The problem at this site on large ribosomal subunit protein bL21 is how to cover greasy side chains on a set of β-strands without leaving the neighbouring polar groups unpaired. Backbone amides, a glutamine and several charged residues lie among them, and each gives up water when a binder buries it. All structures and binding effects described here are computed, not measured.

Target: MFAVIEANGKQIRVQEGDVLRLDRVTGGADQEVVFDRVLFAHDGNDFLAGSPLVQNATVTARILRQAKGRKVMVFHYKPKKRIRKRYGHRQPVTELRIEKIALS

Starting binder: PFTIEYILKFIRGMIRILQYLKENGIELNEEFMEIIREFLNIAKDRFEDVENREEIEREIDELEDEIDEIFDD

A model of the two together, with the target as the first chain:
């Protein structure tokens, strides 16, 4: 059983028990998050395709921690001014565990 | 196994999903693309000699055209 959700402008394949790292999702550790944009799913036997979203389908996840992802090297391109400091900015990421895929 | 009606419903759904992604400016990623390809291969192999083969092939062509439109190939 798996589902594909649309979150943060991406299609993400998920299965129960998966750990995901997504761009910032608001919430604290141990907080439940529900994703209700399910594009399609496989329930073990049949594919369920949305039109464009699967009706009454949800994916429930639990936040494990708020973290910083890989350091993103951002050159702000222009040499017309000194670049003393590269943008060593780590993107905020949220680590979640997929706990339940409900396909009603 | 999958019925013809079920296969056609799934293909039509995938077309709507791709249109949704296009209308919202959402990029189609490789993970989703591979799932679509796997299903299309199963459909082509399963129903090569069935009565509705022409309808299935037409729907697959539409899906492939939508993919080409979105995916920069």
């Amino acid at each position: 059983m798996f589902a594909v959700i649309e979150a943060n402008g991406k299609q993400i394949r998920v299965q129960e028990g998966d750990v995901l790292r997504l761009d910032r999702v608001t919430g604290g550790a141990d907080q439940e998050v529900v994703f209700d944009r399910v594009l399609f799913a496989h329930d073990g036997n049949d594919f369920l395709a949305g039109s464009p979203l699967v009706q009454n389908a949800t994916v429930t996840a639990r936040i494990l921690r708020q973290a910083k992802g890989r350091k993103v090297m951002v050159f702000h391109y222009k040499p017309k001014k000194r670049i003393r400091k590269r943008y060593g900015h780590r993107q905020p990421v949220t680590e979640l565990r997929i706990e339940k895929i409900a396909l009603s | 196994p999958f019925t013809i009606e079920y296969i056609l419903k799934f293909i039509r759904g995938m077309i709507r999903i791709l249109q949704y992604l296009k209308e919202n400016g959402i990029e189609l990623n490789e993970e989703f693309m591979e799932i679509i390809r796997e299903f299309l291969n199963i459909a082509k192999d399963r129903f090569e000699d069935v009565e509705n083969r022409e309808e299935i092939e037409r729907e697959i062509d539409e899906l492939e055209d939508e993919i080409d439109e979105i995916f920069d190939d």

The starting binder presents two helices and their connecting loop. Helix 1 runs from target F47 toward target L39 and P52, the loop meets target E6, G9 and Q11, and helix 2 returns across target V4 and F40. This design is the first reference. Every change is to a binder residue, and each variant is compared with the current reference.

With I26→Y and E31→F in place, the binder is predicted to bind worse. In the reference, loop residue I26 rests against target E6 and G9, while E31 on helix 2 only grazes target Q11 and R13. The variant has no reliable pose, so which aromatic ring is the trouble remains open.

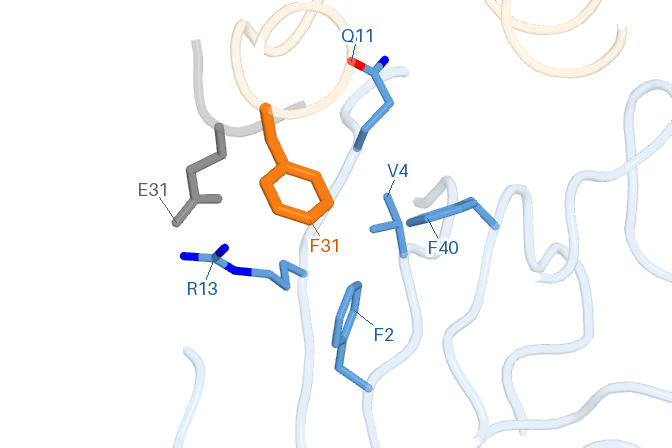
E31→F near target Q11, R13 and F40, with the old side chain gray, the new one orange and target residues blue. These views use one predicted model apiece and draw its polar contacts as dashes; some don't hold up in repeat predictions, and the text doesn't count them.

F10→Y, F32→V and F39→M: a worse binder in the prediction. These binder phenylalanines cover the target's aromatic patch, F10 on target F40, F47 and A49, F32 on target V4, Q11 and F40, and F39 on target F47. The model cannot place the variant with confidence. Lost hydrophobic cover is a possible cause, though no change is tested alone.

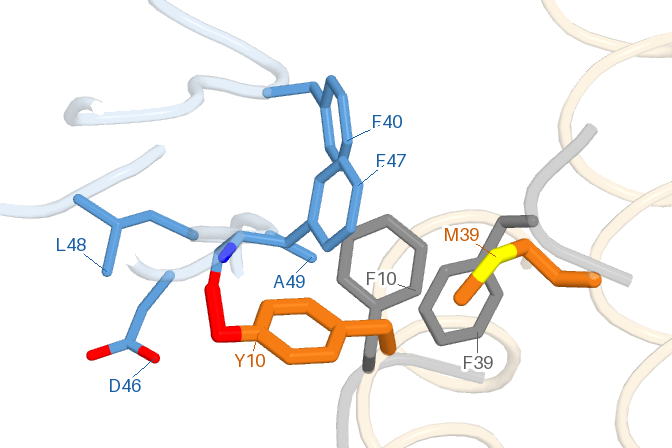
F10→Y and F39→M beside target F40, F47 and A49.

Here's what I17→L and E27→S do to this binder: they lower its predicted affinity. Binder I17 on helix 1 fits against target L39, G50 and P52, and binder E27 hydrogen-bonds to target Q11 through its backbone. The variant's pose is uncertain. Serine has the same backbone groups, so suspicion leans toward leucine's different branching, although an altered loop could also be responsible.

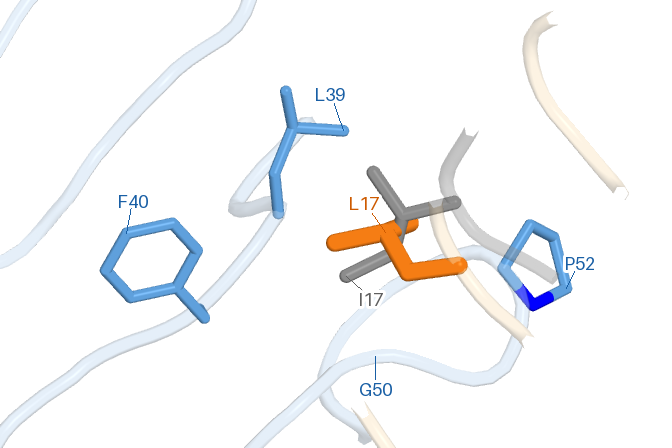
I17→L among target L39, F40, G50 and P52.

Carrying L21→Q, I26→N and N29→L, the binder is expected to bind worse. Binder L21 and I26 supply nonpolar contact to target Q11, E6 and G9, while binder N29 hydrogen-bonds with target Q11, including its backbone. No dependable pose emerges. Reversing the polar and nonpolar pattern around the loop plausibly spoils the match.

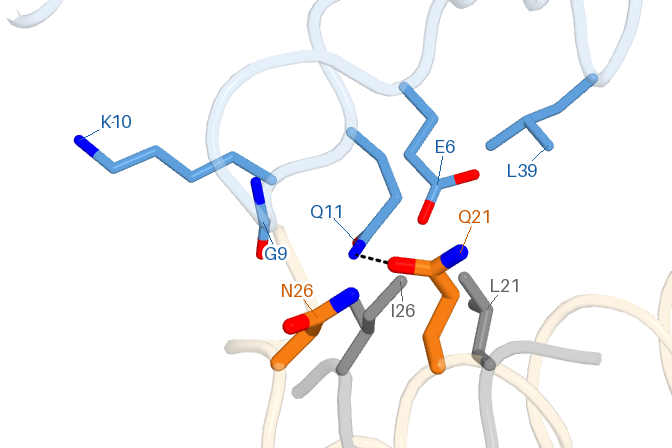
I26→N and L21→Q near target E6, G9 and Q11.

F10→Y, G13→A and Y20→N: about the same predicted binding, so the reference stays. Binder Y10 keeps target F40 and F47 but loses A49, which binder A13 only brushes. Binder N20 gives up the tyrosine's hydrogen bond to target E6 and its contact with L39, retaining a slight touch on P52. New interactions may compensate, including a salt bridge from binder E38 to target R13 and a hydrogen bond from binder Y6 to target D46.

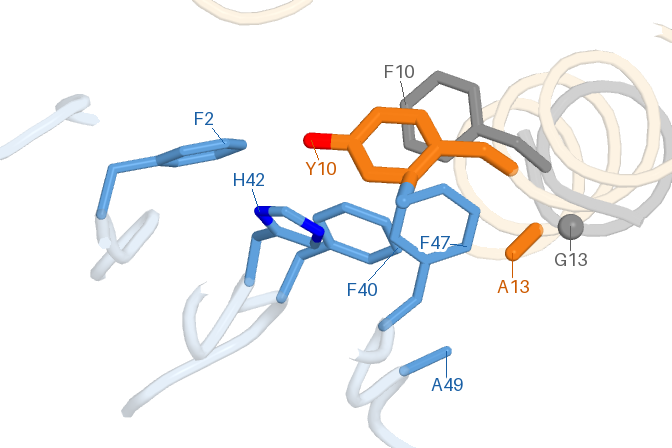
F10→Y and G13→A near target F40, F47 and A49, with the old binder laid onto the new pose.

Here's what K9→N, G13→N and I26→R do: they reduce the modelled affinity. Binder K9 has no steady contact, G13 lies just within reach of target A49 and G50, and I26 covers target E6 and G9. The variant cannot be docked convincingly. Arginine might seem a natural partner for target E6, but tyrosine, asparagine and arginine at binder position 26 all accompany a lost pose, suggesting that a compact nonpolar group suits it.

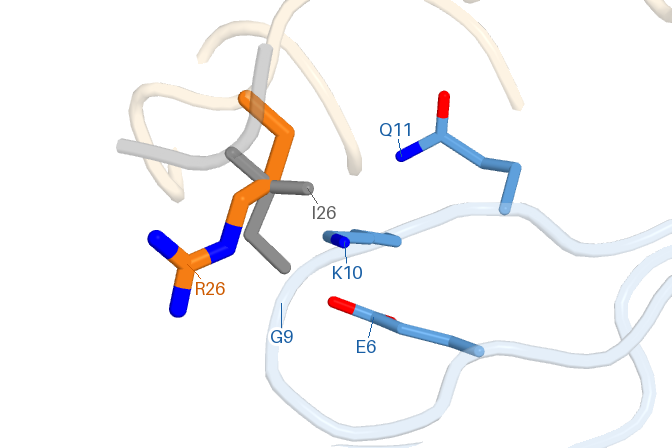
I26→R beside target E6, G9 and Q11.

With M14→I, I15→K and F39→V in place, the binder is predicted to bind better. On helix 2, binder V39 reaches target F40 as well as the F47 that phenylalanine touched. Binder position 14 trades a faint contact with target F40 for one with A49, and position 15 stays off the interface. Binder I17, F32 and I35 gain target A49, L39 and F2 respectively, while binder Y6 stops leaning on the target's F47. The smaller valine may let the helices settle closer, though it is not isolated. This variant becomes the reference.

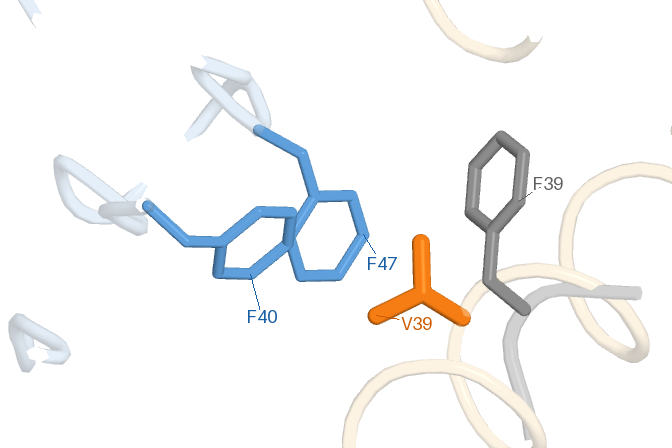
F39→V against target F40 and F47.

I17→T, L21→T and I35→W: a far worse binder by computation. In the reference, binder I17 covers target L39, A49, G50 and P52, L21 meets target Q11, and I35 meets target F2, R13 and F40. The variant has no trustworthy pose. The threonines offer less nonpolar surface and tryptophan demands more room, either of which could unseat the helices.

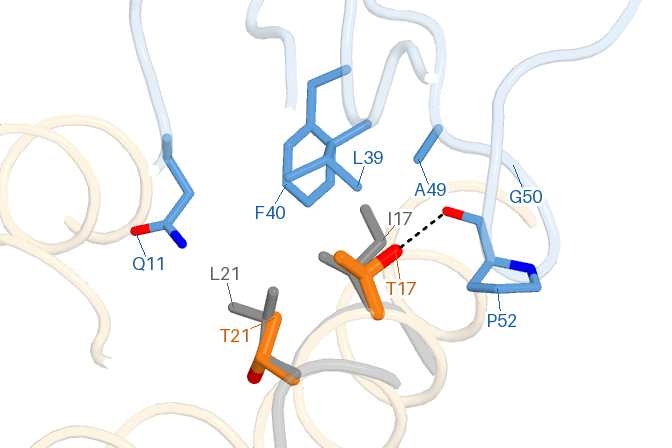
I17→T and L21→T near target Q11, L39, G50 and P52.

Here's what P1→S and F10→Q do to this binder: they greatly raise its predicted affinity. Binder position 1 has no steady contact before or after. On helix 1, Q10 keeps target F47 and replaces the ring's contacts with target F40 and A49 by a hydrogen bond to the A49 backbone. Binder I14 now covers target F40, and binder Y6 and E38 meet target F47, although some earlier contacts of binder I17, F32 and I35 lapse. Pairing a strand's backbone while neighbours cover the rings is the likeliest explanation, with a contribution from serine not excluded. This variant becomes the reference.

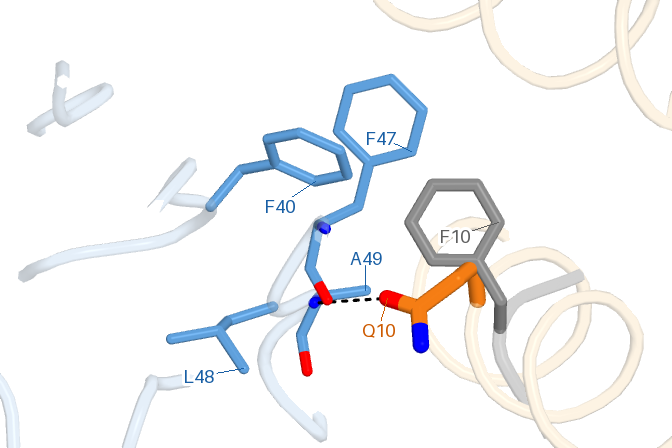
F10→Q beside target F40, F47 and A49.

Given Y6→K, Q10→H and N29→S, the binder is expected to bind far worse. Binder K6 forms a salt bridge with target D46 but loses the tyrosine's packing and its hydrogen bond to the target F47 backbone. Binder H10 bonds to that backbone instead of A49's. Binder S29 still bonds to target Q11, but no longer to its backbone. An exposed salt bridge seems poor payment for the original backbone pairings.

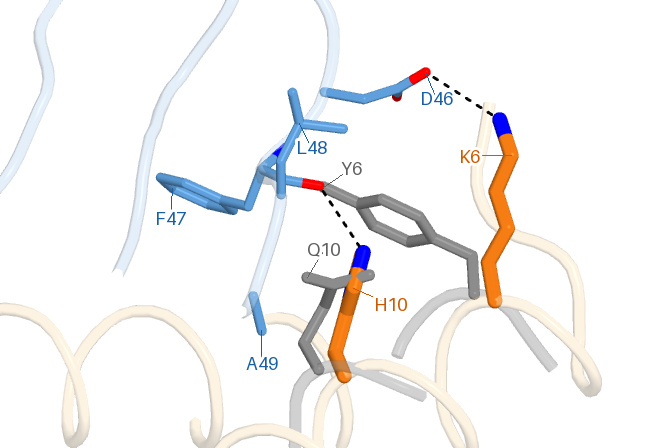
Q10→H and Y6→K near target D46, F47 and A49.

I14→R and I17→A: a much weaker binder in the model. Binder R14 still contacts target F40, but A17 only skims target L39 and P52 and loses G50. Binder I35 lets go of target F2, and binder V39 of target F40, despite new contacts elsewhere. Alanine probably leaves a gap, and a charge beside the target's aromatic patch may add to the cost.

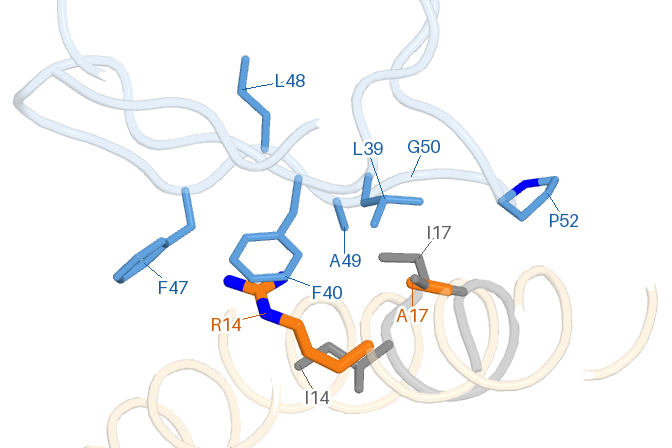
I17→A and I14→R near target L39, F40, G50 and P52.

Here's what Y6→I and N29→T do: they lower the computed affinity. Binder I6 scarcely reaches target D46 and loses F47, including the backbone hydrogen bond, although binder Q10 picks up a bond there. Binder T29 preserves hydrogen bonding to target Q11 but loses asparagine's close packing. The larger loss of contact points toward the tyrosine, without proving it.

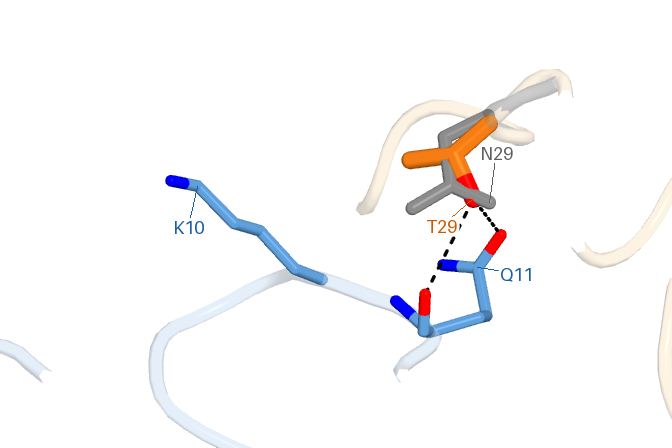
N29→T beside target K10 and Q11.

With F2→M, I7→M and R16→K in place, the binder is predicted to bind better. Binder M2 and M7 lightly touch target F47, and M2 also D46, where their predecessors had no steady contact. Binder K16 lies against target S51 as arginine did. Binder F32 regains target L39, but binder Y6 and E38 lose their packing with target F47, and binder I14 loses target F40. These exchanges do not clearly explain the gain. This variant becomes the reference.

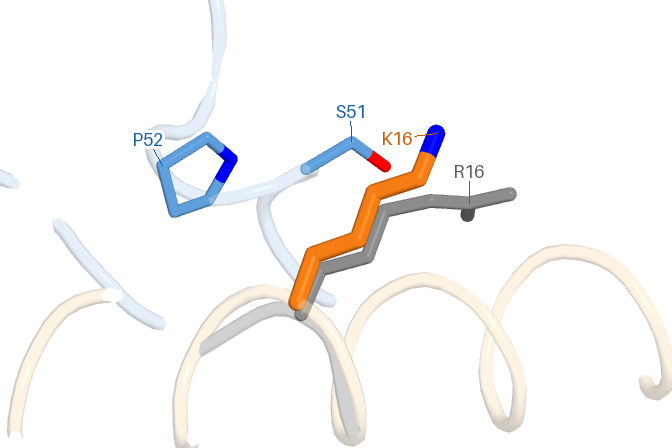
R16→K beside target S51 and P52.

S1→H, Y6→F and F32→W: a far worse predicted binder. Binder H1 loses serine's faint contact with target D46. Binder F6, lacking the hydroxyl, cannot hydrogen-bond to the target F47 backbone and only brushes that residue. Binder W32 keeps target V4, Q11 and F40 but loses L39. Every replacement of binder Y6 removes the same bond and accompanies a setback, which suggests that the hydroxyl matters.

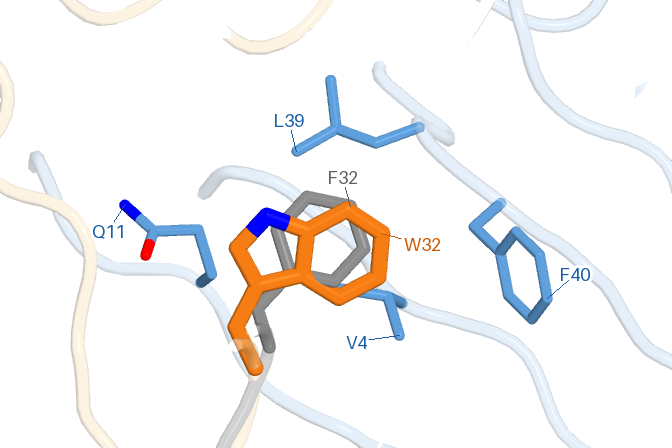
F32→W among target V4, Q11, L39 and F40.

Here's what S1→H, I17→A and I35→W do to this binder: they sharply lower its expected affinity. Binder H1 remains marginal, and A17 again hardly reaches target L39 and P52. Binder W35 leaves target F2 and F40 for V4, Q11, I12 and R13, while binder Y20 loses its hydrogen bond to target E6. Too little bulk on one helix and too much on the other plausibly shift the fit.

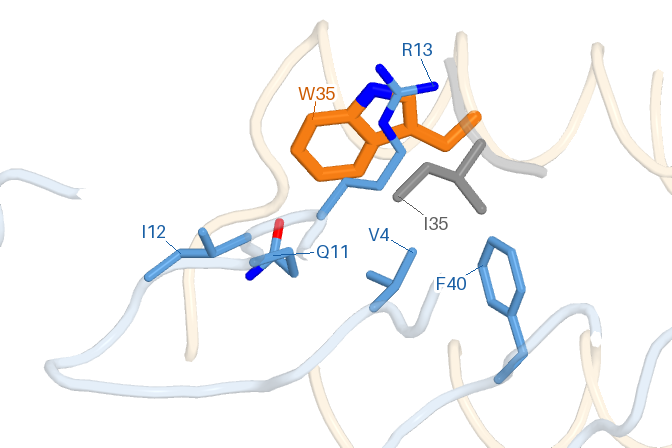
I35→W near target V4, Q11, R13 and F40, with the old binder laid onto the new pose.

With M2→K, E31→Y and I42→L in place, the binder is predicted to bind worse. Binder K2 gains a salt bridge with target D46 and a hydrogen bond to the target N45 backbone. Binder Y31 loses glutamate's salt bridge with target R13 and makes no steady contact, while L42 meets target F47 as isoleucine did. New polar contacts at the binder's tip apparently fail to offset the charge pair lost on helix 2.

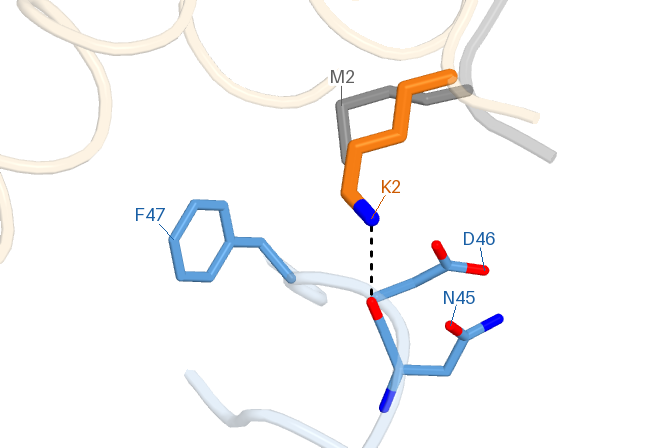
M2→K near target N45, D46 and F47.

The best design is the one carrying P1→S, F2→M, I7→M, F10→Q, M14→I, I15→K, R16→K and F39→V. It is predicted to bind far better than the start, with a confidently modelled interface.

Final binder: SMTIEYMLKQIRGIKKILQYLKENGIELNEEFMEIIREVLNIAKDRFEDVENREEIEREIDELEDEIDEIFDD

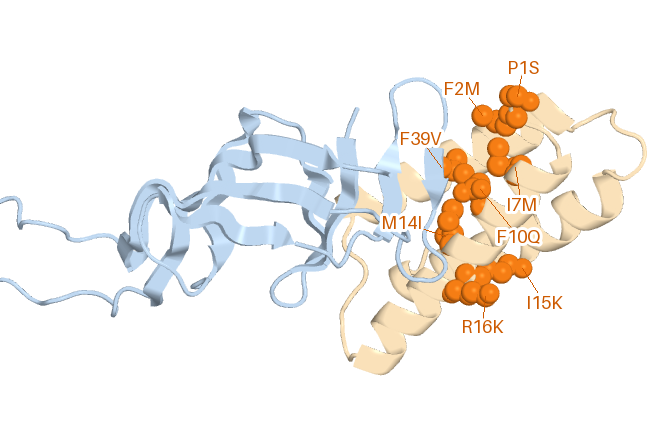
The final complex, with the target pale blue, the binder pale orange and side chains that differ from the start as orange spheres.

The predictions favor a binder that pairs with the target's backbone and fills the nonpolar patches with side chains of the right size, although grouped changes leave each position's share uncertain. Binder position 6 favors tyrosine, bonded to the backbone of target F47, and position 10 favors glutamine, bonded to that of target A49. In the loop, binder N29 and the backbone of binder E27 hold target Q11, flanked by nonpolar binder L21 and I26.

The hydrophobic cover comes from binder I17 over target L39, G50 and P52, binder F32 over target V4, L39 and F40, and the aliphatic binder I35, V39 and I42 along target F2, F40 and F47. Binder E31 supplies an acid for target R13. Binder Y20 bonds to target E6 but appears more negotiable.

The predictions argue against shrinking or reshaping binder position 17, putting tryptophan at 32 or 35, placing polar or aromatic groups at 26, and removing the hydroxyl at 6. They also disfavor giving up established interactions for a lysine salt bridge to target D46.